# Minibinder mutations against a YchJ-like protein

The target is the YchJ-like middle NTF2-like domain-containing protein from Alphaproteobacteria.

Target sequence: MSASCPCQSGKDFAACCQPFLESRALPETAEQLMRSRYSAYATKQLEYLKDTLWPRYQKSFSAVDTAAYLEQTQWVGLEILSTEKGLASDAIGSVLFCAKYIAQGKFGEQRELSLFKKRKGRWYYVEPLQEGSRL

Starting binder sequence: MSARERRRALRREFDEVVRRVYEALRRGASPEERRRLARELEAAFERLREAYDGLDFGGQQANPPYVLYLLALLEQ

Structure prediction before any mutation:
Amino acid sequence: MSASCPCQSGKDFAACCQPFLESRALPETAEQLMRSRYSAYATKQLEYLKDTLWPRYQKSFSAVDTAAYLEQTQWVGLEILSTEKGLASDAIGSVLFCAKYIAQGKFGEQRELSLFKKRKGRWYYVEPLQEGSRL
Amino acid sequence: MSARERRRALRREFDEVVRRVYEALRRGASPEERRRLARELEAAFERLREAYDGLDFGGQQANPPYVLYLLALLEQ
Repeated sequence: MSASCPCQSGKDFAACCQPFLESRALPETAEQLMRSRYSAYATKQLEYLKDTLWPRYQKSFSAVDTAAYLEQTQWVGLEILSTEKGLASDAIGSVLFCAKYIAQGKFGEQRELSLFKKRKGRWYYVEPLQEGSRL
Repeated sequence: MSARERRRALRREFDEVVRRVYEALRRGASPEERRRLARELEAAFERLREAYDGLDFGGQQANPPYVLYLLALLEQ
């Protein structure tokens, strides 16, 4: 029996995020990238998190600091609330999501409208946007 | 100053507080200094979060789980 994907798409991990995390395929949409980054947080795939940041921001990524707090965080759910553009034919997209976690013994939610851009055939996470922003 | 410029300035301010937190922890700062830094960290994060119109800001290590982790370190 296959494990469910951490991103809660309803698919098995092997048929959802795992190929992306293992570099056997590239996300085709902004949503697929966002889901794969969530799964990377949940499974502590630090190199994937760095490599999928907009290139300018990769230099400031701290694997040590990220690993430290992820060891203290349990990711327990993801809901995609909306998307704008971000289809396979687009070069820009946004995803509004709510990620649920347990940290320091407390349940919490991380709600974010995230900007994604495609460059040279690859989607990257760029930065959070103010909710209500339109592309 | 545009909203985008303001958010970036607030992000730099948050990052500076985080740097000071790690510096203080490395020095073995007093409980009083650690409590003061905890308040500064919370305030800097709150200002940043409010600049995103109430969203729980979660990009690139400026997110609630990371802030909670740092607060826990300061309480040790």

Every structure and binding outcome here is a prediction, with no experimental measurement behind it.

## Arg7Lys and Phe57Pro

Arg7, in the binder's first helix, hydrogen-bonds to target Gln130, while Phe57, in a binder loop, rests against target Pro128. What happens when they become lysine and proline?

Result: The mutant far outperforms the start in silico and becomes the working design. Lys7 keeps the hydrogen bond, and Pro57 only grazes Pro128. Binder Tyr52 gains contact with target Gln130 and a backbone hydrogen bond to target Glu131, and binder Leu55 reaches target Leu96. Proline may stiffen the loop in a useful shape, though neither mutation is tested alone.

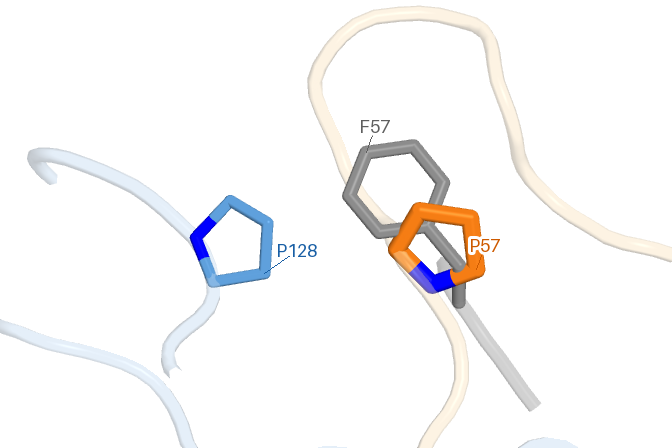
Phe57Pro beside target Pro128, with the old side chain gray, the new one orange and the target blue. These views use one predicted model apiece and draw its polar contacts as dashes; only those that persist from model to model count as bonds in the text.

## Asp53Val and Gly59Trp

In the binder loop, Asp53 lightly brushes target Gln130 and Glu131, and the Gly59 backbone hydrogen-bonds to target Tyr125. How do valine and tryptophan fare here?

Result: The pair ranks far worse and is dropped. The binder cannot be placed reliably on the target, so its new contacts are unknown. Tryptophan may be too bulky for glycine's space, but valine could also contribute.

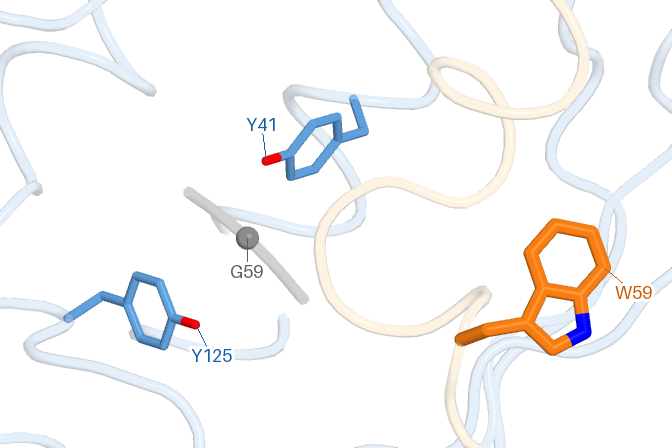
Gly59Trp, laid onto the earlier design's pose, with target Tyr41 and Tyr125.

## Tyr22Lys and Leu55Glu

Binder Tyr22, in the first helix, touches target Asp65. Leu55, in the binder loop, lies against target Leu96, Arg111, Leu113 and Glu131. What does putting a charge at each position do?

Result: The combination is computed to be highly unfavorable and is not kept. Lys22 forms a salt bridge with Asp65, and Glu55 forms one with Arg111. However, Glu55 leaves the target leucines and sits near the negatively charged Glu131, which probably costs more than the bridges repay.

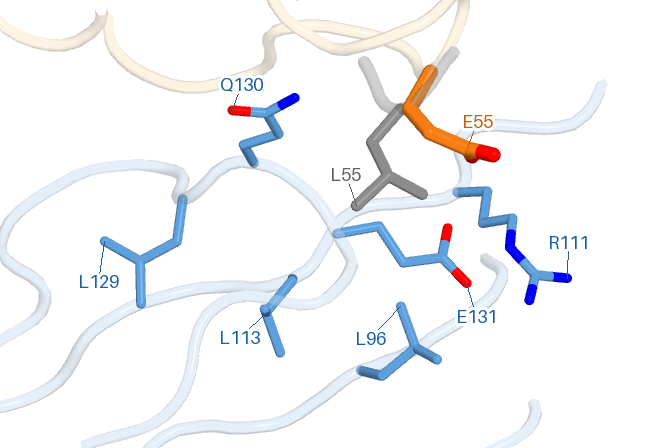
Leu55Glu among target Leu96, Arg111, Leu113 and Glu131.

## Tyr22Lys and Asp53Gly

What if binder Tyr22, beside target Asp65, again becomes lysine, this time with glycine replacing binder Asp53, the loop residue that skims target Gln130 and Glu131?

Result: This mutant ranks better, and both mutations join the working design. Lys22 makes its salt bridge with Asp65, while Gly53 hardly meets Glu131. Binder Tyr66 and Leu68 gain contacts with target Asp65 and Tyr101, respectively. Charge pairing, glycine's backbone freedom or both may be responsible. The result also makes Leu55Glu the likelier cause of the previous loss.

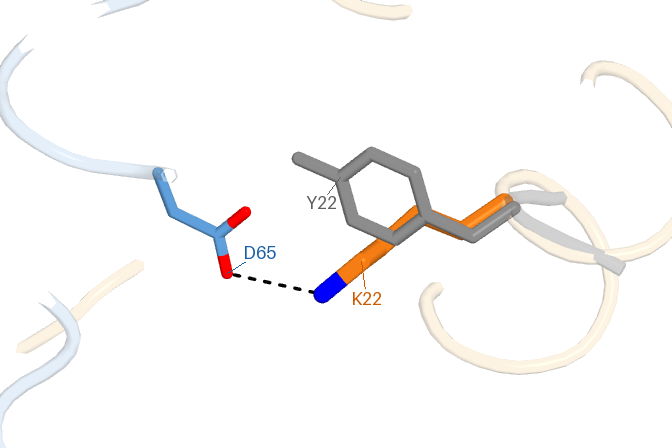
Tyr22Lys next to target Asp65.

## Phe45Tyr

Phe45, in the binder's second helix, has no lasting contact with the target. Does adding a hydroxyl to its ring matter?

Result: The mutation is expected to help and is carried forward. Tyr45 makes no consistent target contact either. Elsewhere, binder Asn63 trades its hydrogen bond with target Tyr69 for one with target Gln110. An indirect effect through the binder's fold is possible, but the contacts do not settle the cause.

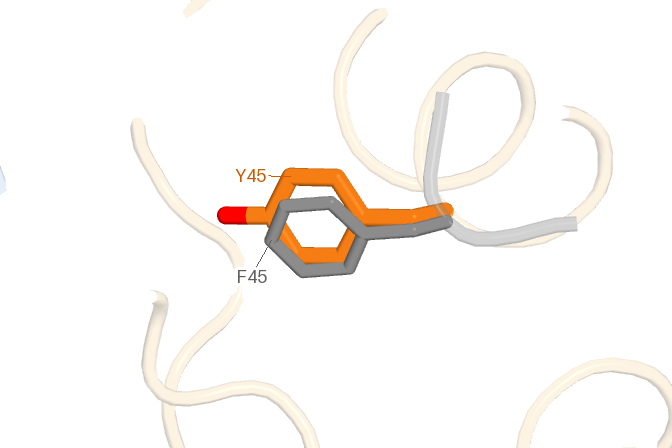
Phe45Tyr, with no target residue close enough to be drawn.

## Pro57Leu

Pro57, in the binder loop, makes only glancing contact with target Pro128. How does leucine compare?

Result: Leucine underperforms in silico, so proline stays. Leu57 sits against Pro128 and its backbone hydrogen-bonds to target Gln110, but the bonds from binder Gly59 to target Tyr125 and from binder Asn63 to Gln110 disappear. Loop shape seems to count for more here than contact with Pro128.

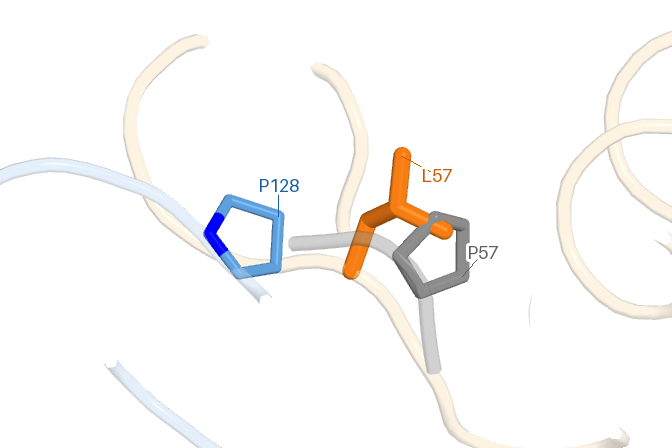
Pro57Leu beside target Pro128.

## Gly58Asn

Gly58, in the same binder loop, passes lightly over target Gln110, Glu112, Tyr125 and Pro128. What follows from giving it an asparagine side chain?

Result: The mutant is expected to be a much weaker binder and is set aside. Asn58 leans on Tyr125, but binder Gly59 loses its hydrogen bond to that residue, and binder Lys7 lets go of target Gln130. Glycine may allow a close approach or a backbone bend that asparagine disturbs.

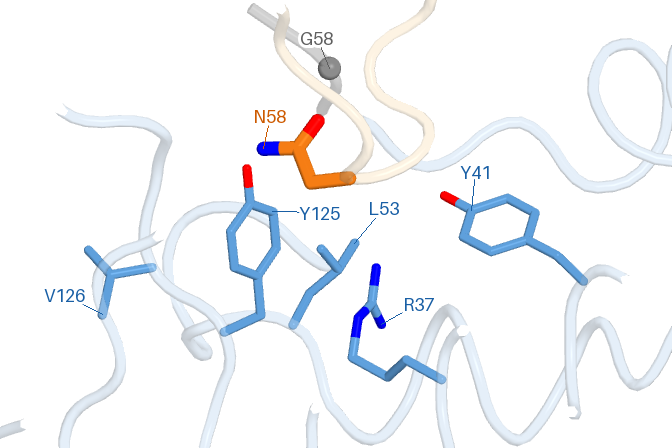
Gly58Asn with target Arg37, Tyr41, Leu53, Tyr125 and Val126, the old binder laid onto the new pose.

## Leu55Gly

From the binder loop, Leu55 reaches target Leu96, Arg111, Leu113 and Glu131. What is the effect of removing its side chain?

Result: Removal is expected to hurt, and Leu55 remains. Gly55 retains only faint contact with Arg111 and Glu131. The likely cost is the loss of hydrophobic cover over the leucines on the target's strands.

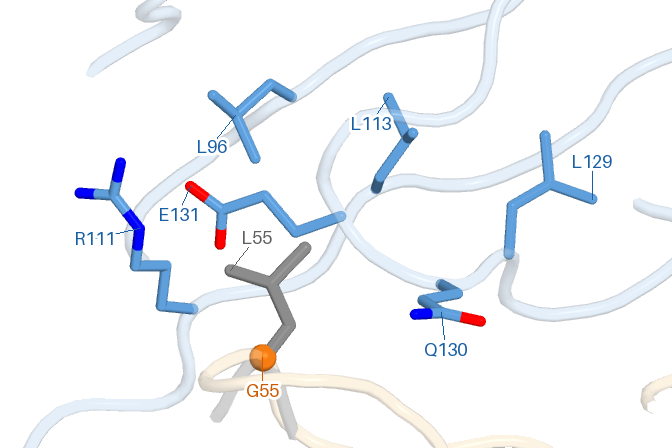
Leu55Gly with target Leu96, Arg111, Leu113 and Glu131.

## Leu68Phe and Tyr69Val

In the binder's third helix, Leu68 touches target Tyr101, and binder Tyr69 lies along Ala68, Tyr69 and Gln72 of a target helix. How do phenylalanine and valine do in their places?

Result: Together they rank worse than the working design, and neither is kept. Phe68 meets target Ala103 and Lys106 instead of Tyr101, and Val69 no longer reaches target Ala68. Either change could be responsible, as could valine's low preference for helices.

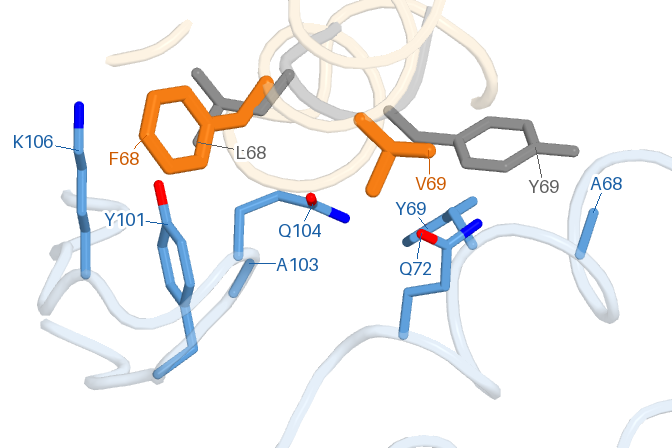
Leu68Phe and Tyr69Val with target Ala68, Tyr69, Gln72, Tyr101, Ala103 and Lys106.

## Pro65His

Pro65, near the start of the binder's third helix, nestles among target Tyr69, Thr73, Trp75 and Tyr101. What does histidine do there?

Result: It underperforms by a wide margin in silico and is dropped. His65 still touches the aromatic residues and adds a hydrogen bond to target Gln110, but loses Thr73. Proline's compact, nonpolar ring probably suits this aromatic site better than a larger, polar one.

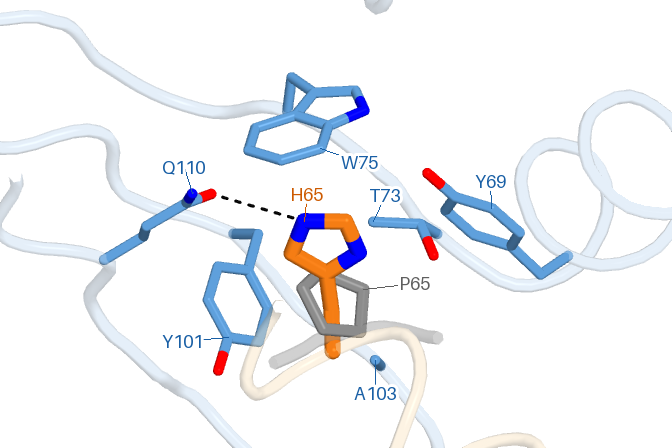
Pro65His among target Tyr69, Thr73, Trp75, Tyr101 and Gln110.

## Ala72Asn

Farther along the binder's third helix, Ala72 contacts Gln104 in a target loop. How does asparagine compare?

Result: The two rank about the same, so alanine stays. Asn72 keeps the Gln104 contact, and binder Tyr66 gains a hydrogen bond to target Asp65. The position appears to have room for a modest polar side chain without rewarding it.

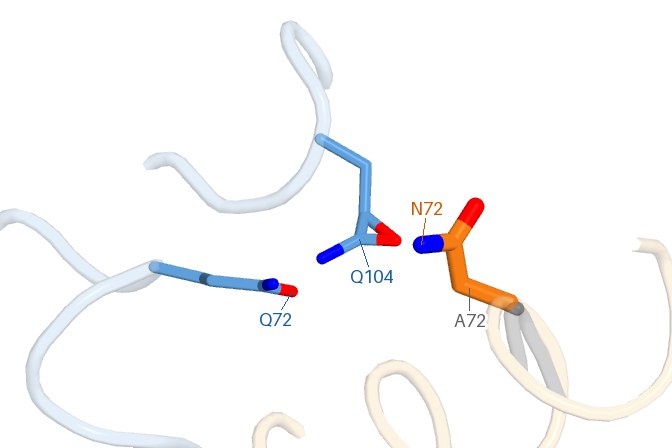
Ala72Asn near target Gln72 and Gln104.

## Tyr69Phe

Binder Tyr69, in the third helix, rests on target Ala68, Tyr69 and Gln72. What happens without its hydroxyl?

Result: The mutation is computed to be roughly neutral, and the working design is unchanged. Phe69 touches the same target residues, which suggests that the ring supplies the contact and the hydroxyl adds little.

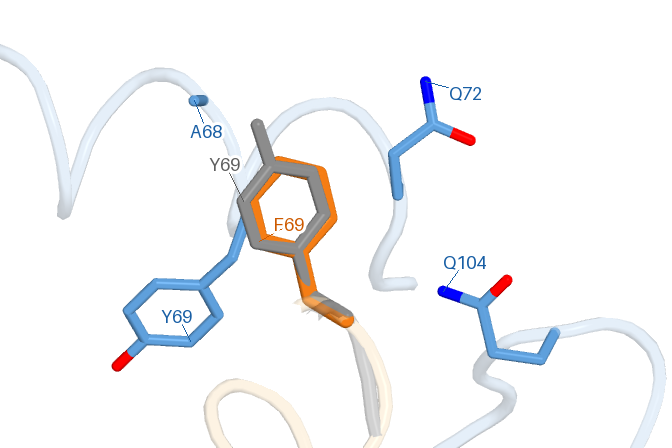
Binder Tyr69Phe with target Ala68, Tyr69, Gln72 and Gln104.

## Pro64Met

Pro64 opens the binder's third helix and sits against target Tyr101 and Gln110. How does a methionine there fare?

Result: The mutant is expected to be a weaker binder and is not adopted. Met64 keeps Tyr101, but both it and binder Asn63 lose Gln110. A new salt bridge between binder Arg4 and target Glu127 does not make up the difference. Proline's rigidity may help position the start of the helix.

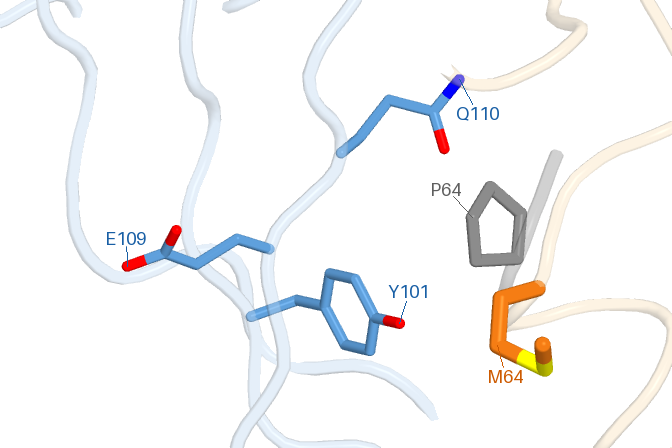
Pro64Met with target Tyr101, Glu109 and Gln110.

## Tyr66Thr

Tyr66, in the binder's third helix, spans target Asp65 and Tyr69. What comes of exchanging it for threonine?

Result: The exchange is expected to hurt badly, so Tyr66 is retained. Thr66 scarcely reaches target Tyr69 and loses Asp65, while binder Tyr69 slips off target Ala68. Threonine is probably too short to cover this stretch of target helix as an aromatic ring does.

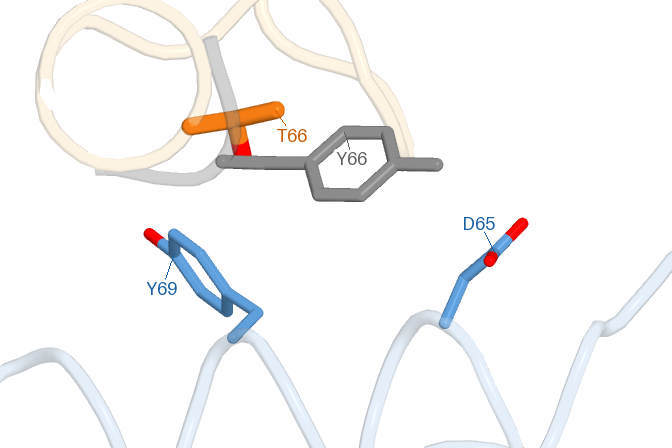
Tyr66Thr opposite target Asp65 and Tyr69.

## Pro64Thr

What if binder Pro64, which meets target Tyr101 and Gln110 from the start of the third helix, becomes threonine, a residue close to its own size?

Result: This mutant ranks far worse and is discarded. Thr64 keeps just a trace of contact with Tyr101. In the binder loop, Leu55 loses target Leu96, and Asp56 loses a hydrogen bond to the backbone of target Arg111. Taken with the methionine result, this suggests that proline's ring matters more than its size.

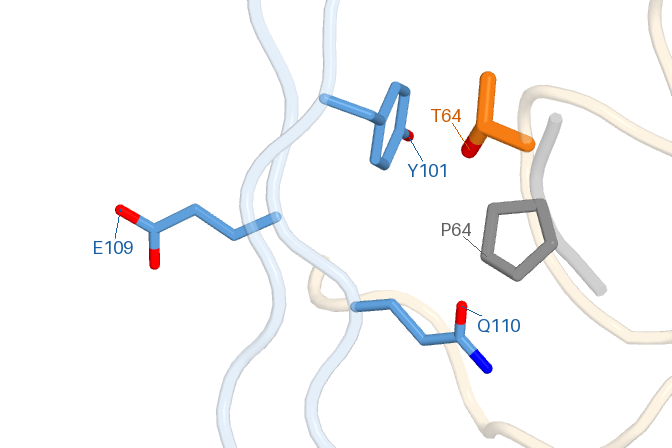
Pro64Thr with target Tyr101, Glu109 and Gln110.

## Leu68Glu

Leu68, in the binder's third helix, leans against target Tyr101. What does a negatively charged side chain do here?

Result: Glutamate performs about as well in silico, and the working design keeps leucine. Glu68 stays against Tyr101 and hydrogen-bonds to it, while binder Pro65 loses target Thr73. The new bond may offset the loss of nonpolar contact.

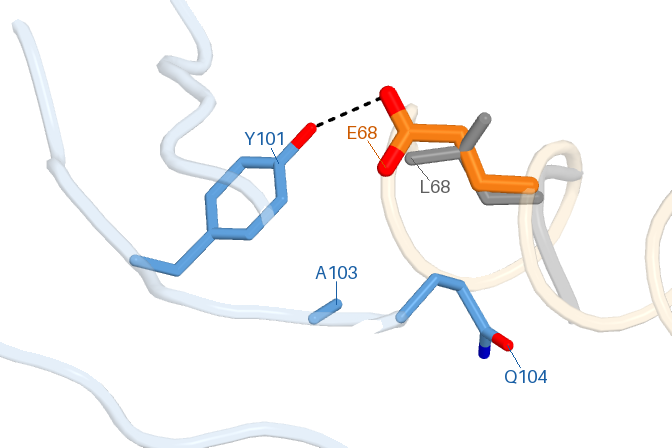
Leu68Glu near target Tyr101, Ala103 and Gln104.

## Ala51Asp and Gly53His

Ala51, late in the binder's second helix, just brushes target Gln130, and Gly53, in the binder loop, does the same to target Glu131. How do aspartate and histidine compare?

Result: The pair is computed to be strongly unfavorable and is dropped. Asp51 stays marginal to Gln130, and His53 grazes target Glu112. The binder shifts, breaking the hydrogen bonds from its Lys7 to Gln130 and from its Tyr52 backbone to Glu131. Either mutation might disturb the junction of helix and loop.

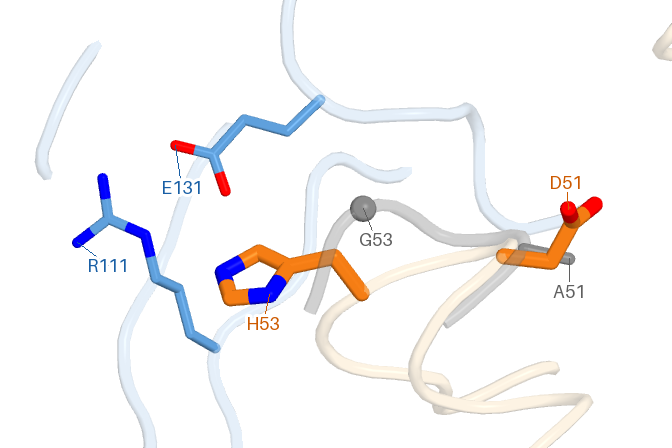
Ala51Asp and Gly53His with target Arg111 and Glu131, the old binder laid onto the new pose.

## Ala51Asn

What happens when binder Ala51, in the second helix at the fringe of target Gln130, changes alone to asparagine?

Result: A much weaker binder is expected, so Ala51 stays. Asn51 hardly engages Gln130, yet the binder moves again. Its Lys7 leaves Gln130 for target Glu127 and the Pro128 backbone, and its Tyr52 loses target Pro128. Small, helix-favoring alanine may keep this helix end seated, which would also fit the result with aspartate.

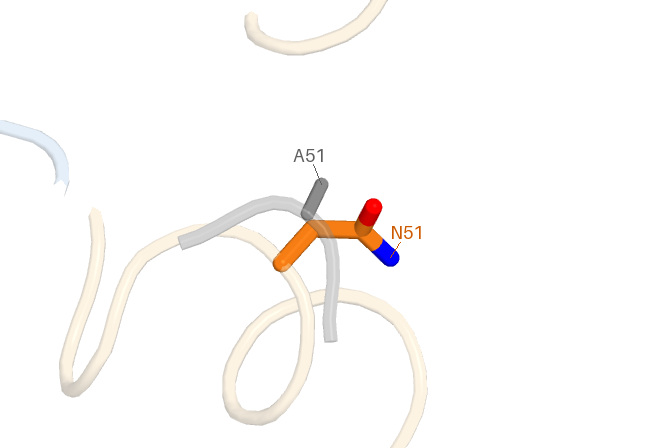
Ala51Asn, with no target residue near enough to be drawn.

## Leu55Gln and Gln61Met

In the binder loop, Leu55 contacts target Leu96, Arg111, Leu113 and Glu131, whereas Gln61 has no regular partner on the target. What do glutamine and methionine bring?

Result: The mutant greatly underperforms in silico and is not kept. Gln55 only skims Glu131, and Met61 finds no stable partner. Binder Tyr52 loses target Pro128 and its backbone bond to Glu131. Lost hydrophobic contact at position 55 would fit the other mutants there, although Met61 may contribute.

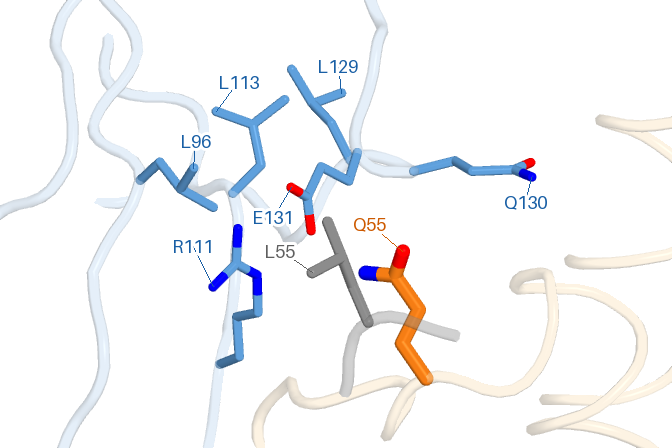
Leu55Gln with target Leu96, Arg111, Leu113 and Glu131.

## The final design and what the target wants

The best design overall carries Arg7Lys, Tyr22Lys, Phe45Tyr, Asp53Gly and Phe57Pro. It ranks far better than the start, and its interface is predicted with confidence.

Final binder sequence: MSARERKRALRREFDEVVRRVKEALRRGASPEERRRLARELEAAYERLREAYGGLDPGGQQANPPYVLYLLALLEQ

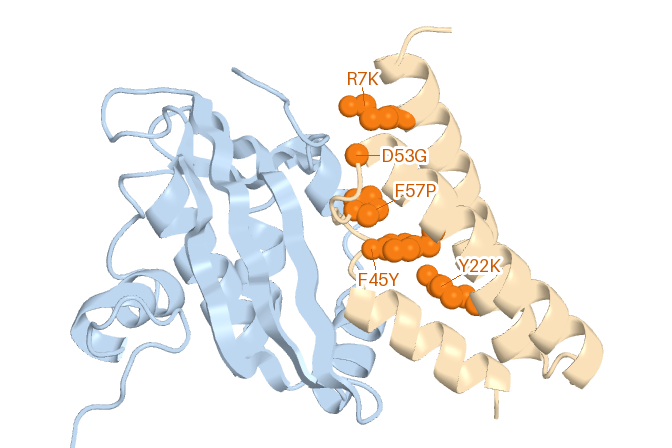
The whole final complex, with the target pale blue, the binder pale orange and the side chains that differ from the start as orange spheres.

The predictions favor an interface carried by the binder's long loop and the helix ends on either side. In the loop, they favor hydrophobic Leu55 against target Leu96 and Leu113, proline at 57 and glycine at 58, with Asp56 and Gly59 making backbone hydrogen bonds to the target's strands. Just before the loop, small Ala51 seems to keep binder Tyr52 against target Pro128 through Glu131.

In the binder's third helix, they favor prolines at 64 and 65 against the aromatic surface around target Tyr101, and Tyr66 across the target helix. Binder position 69 accepts tyrosine or phenylalanine, 68 leucine or glutamate, and 72 alanine or asparagine. Binder Tyr45 is preferred for reasons that remain unclear. Binder Lys7, Gly53 and Lys22, which pairs with target Asp65, are supported only as parts of double mutants.

The predictions argue against a polar or missing side chain at binder position 55, larger polar residues at 51 or 58, a short side chain at 66, and replacing the prolines at 57, 64 or 65. A new hydrogen bond or salt bridge is not expected to help when it comes at the cost of this close fit.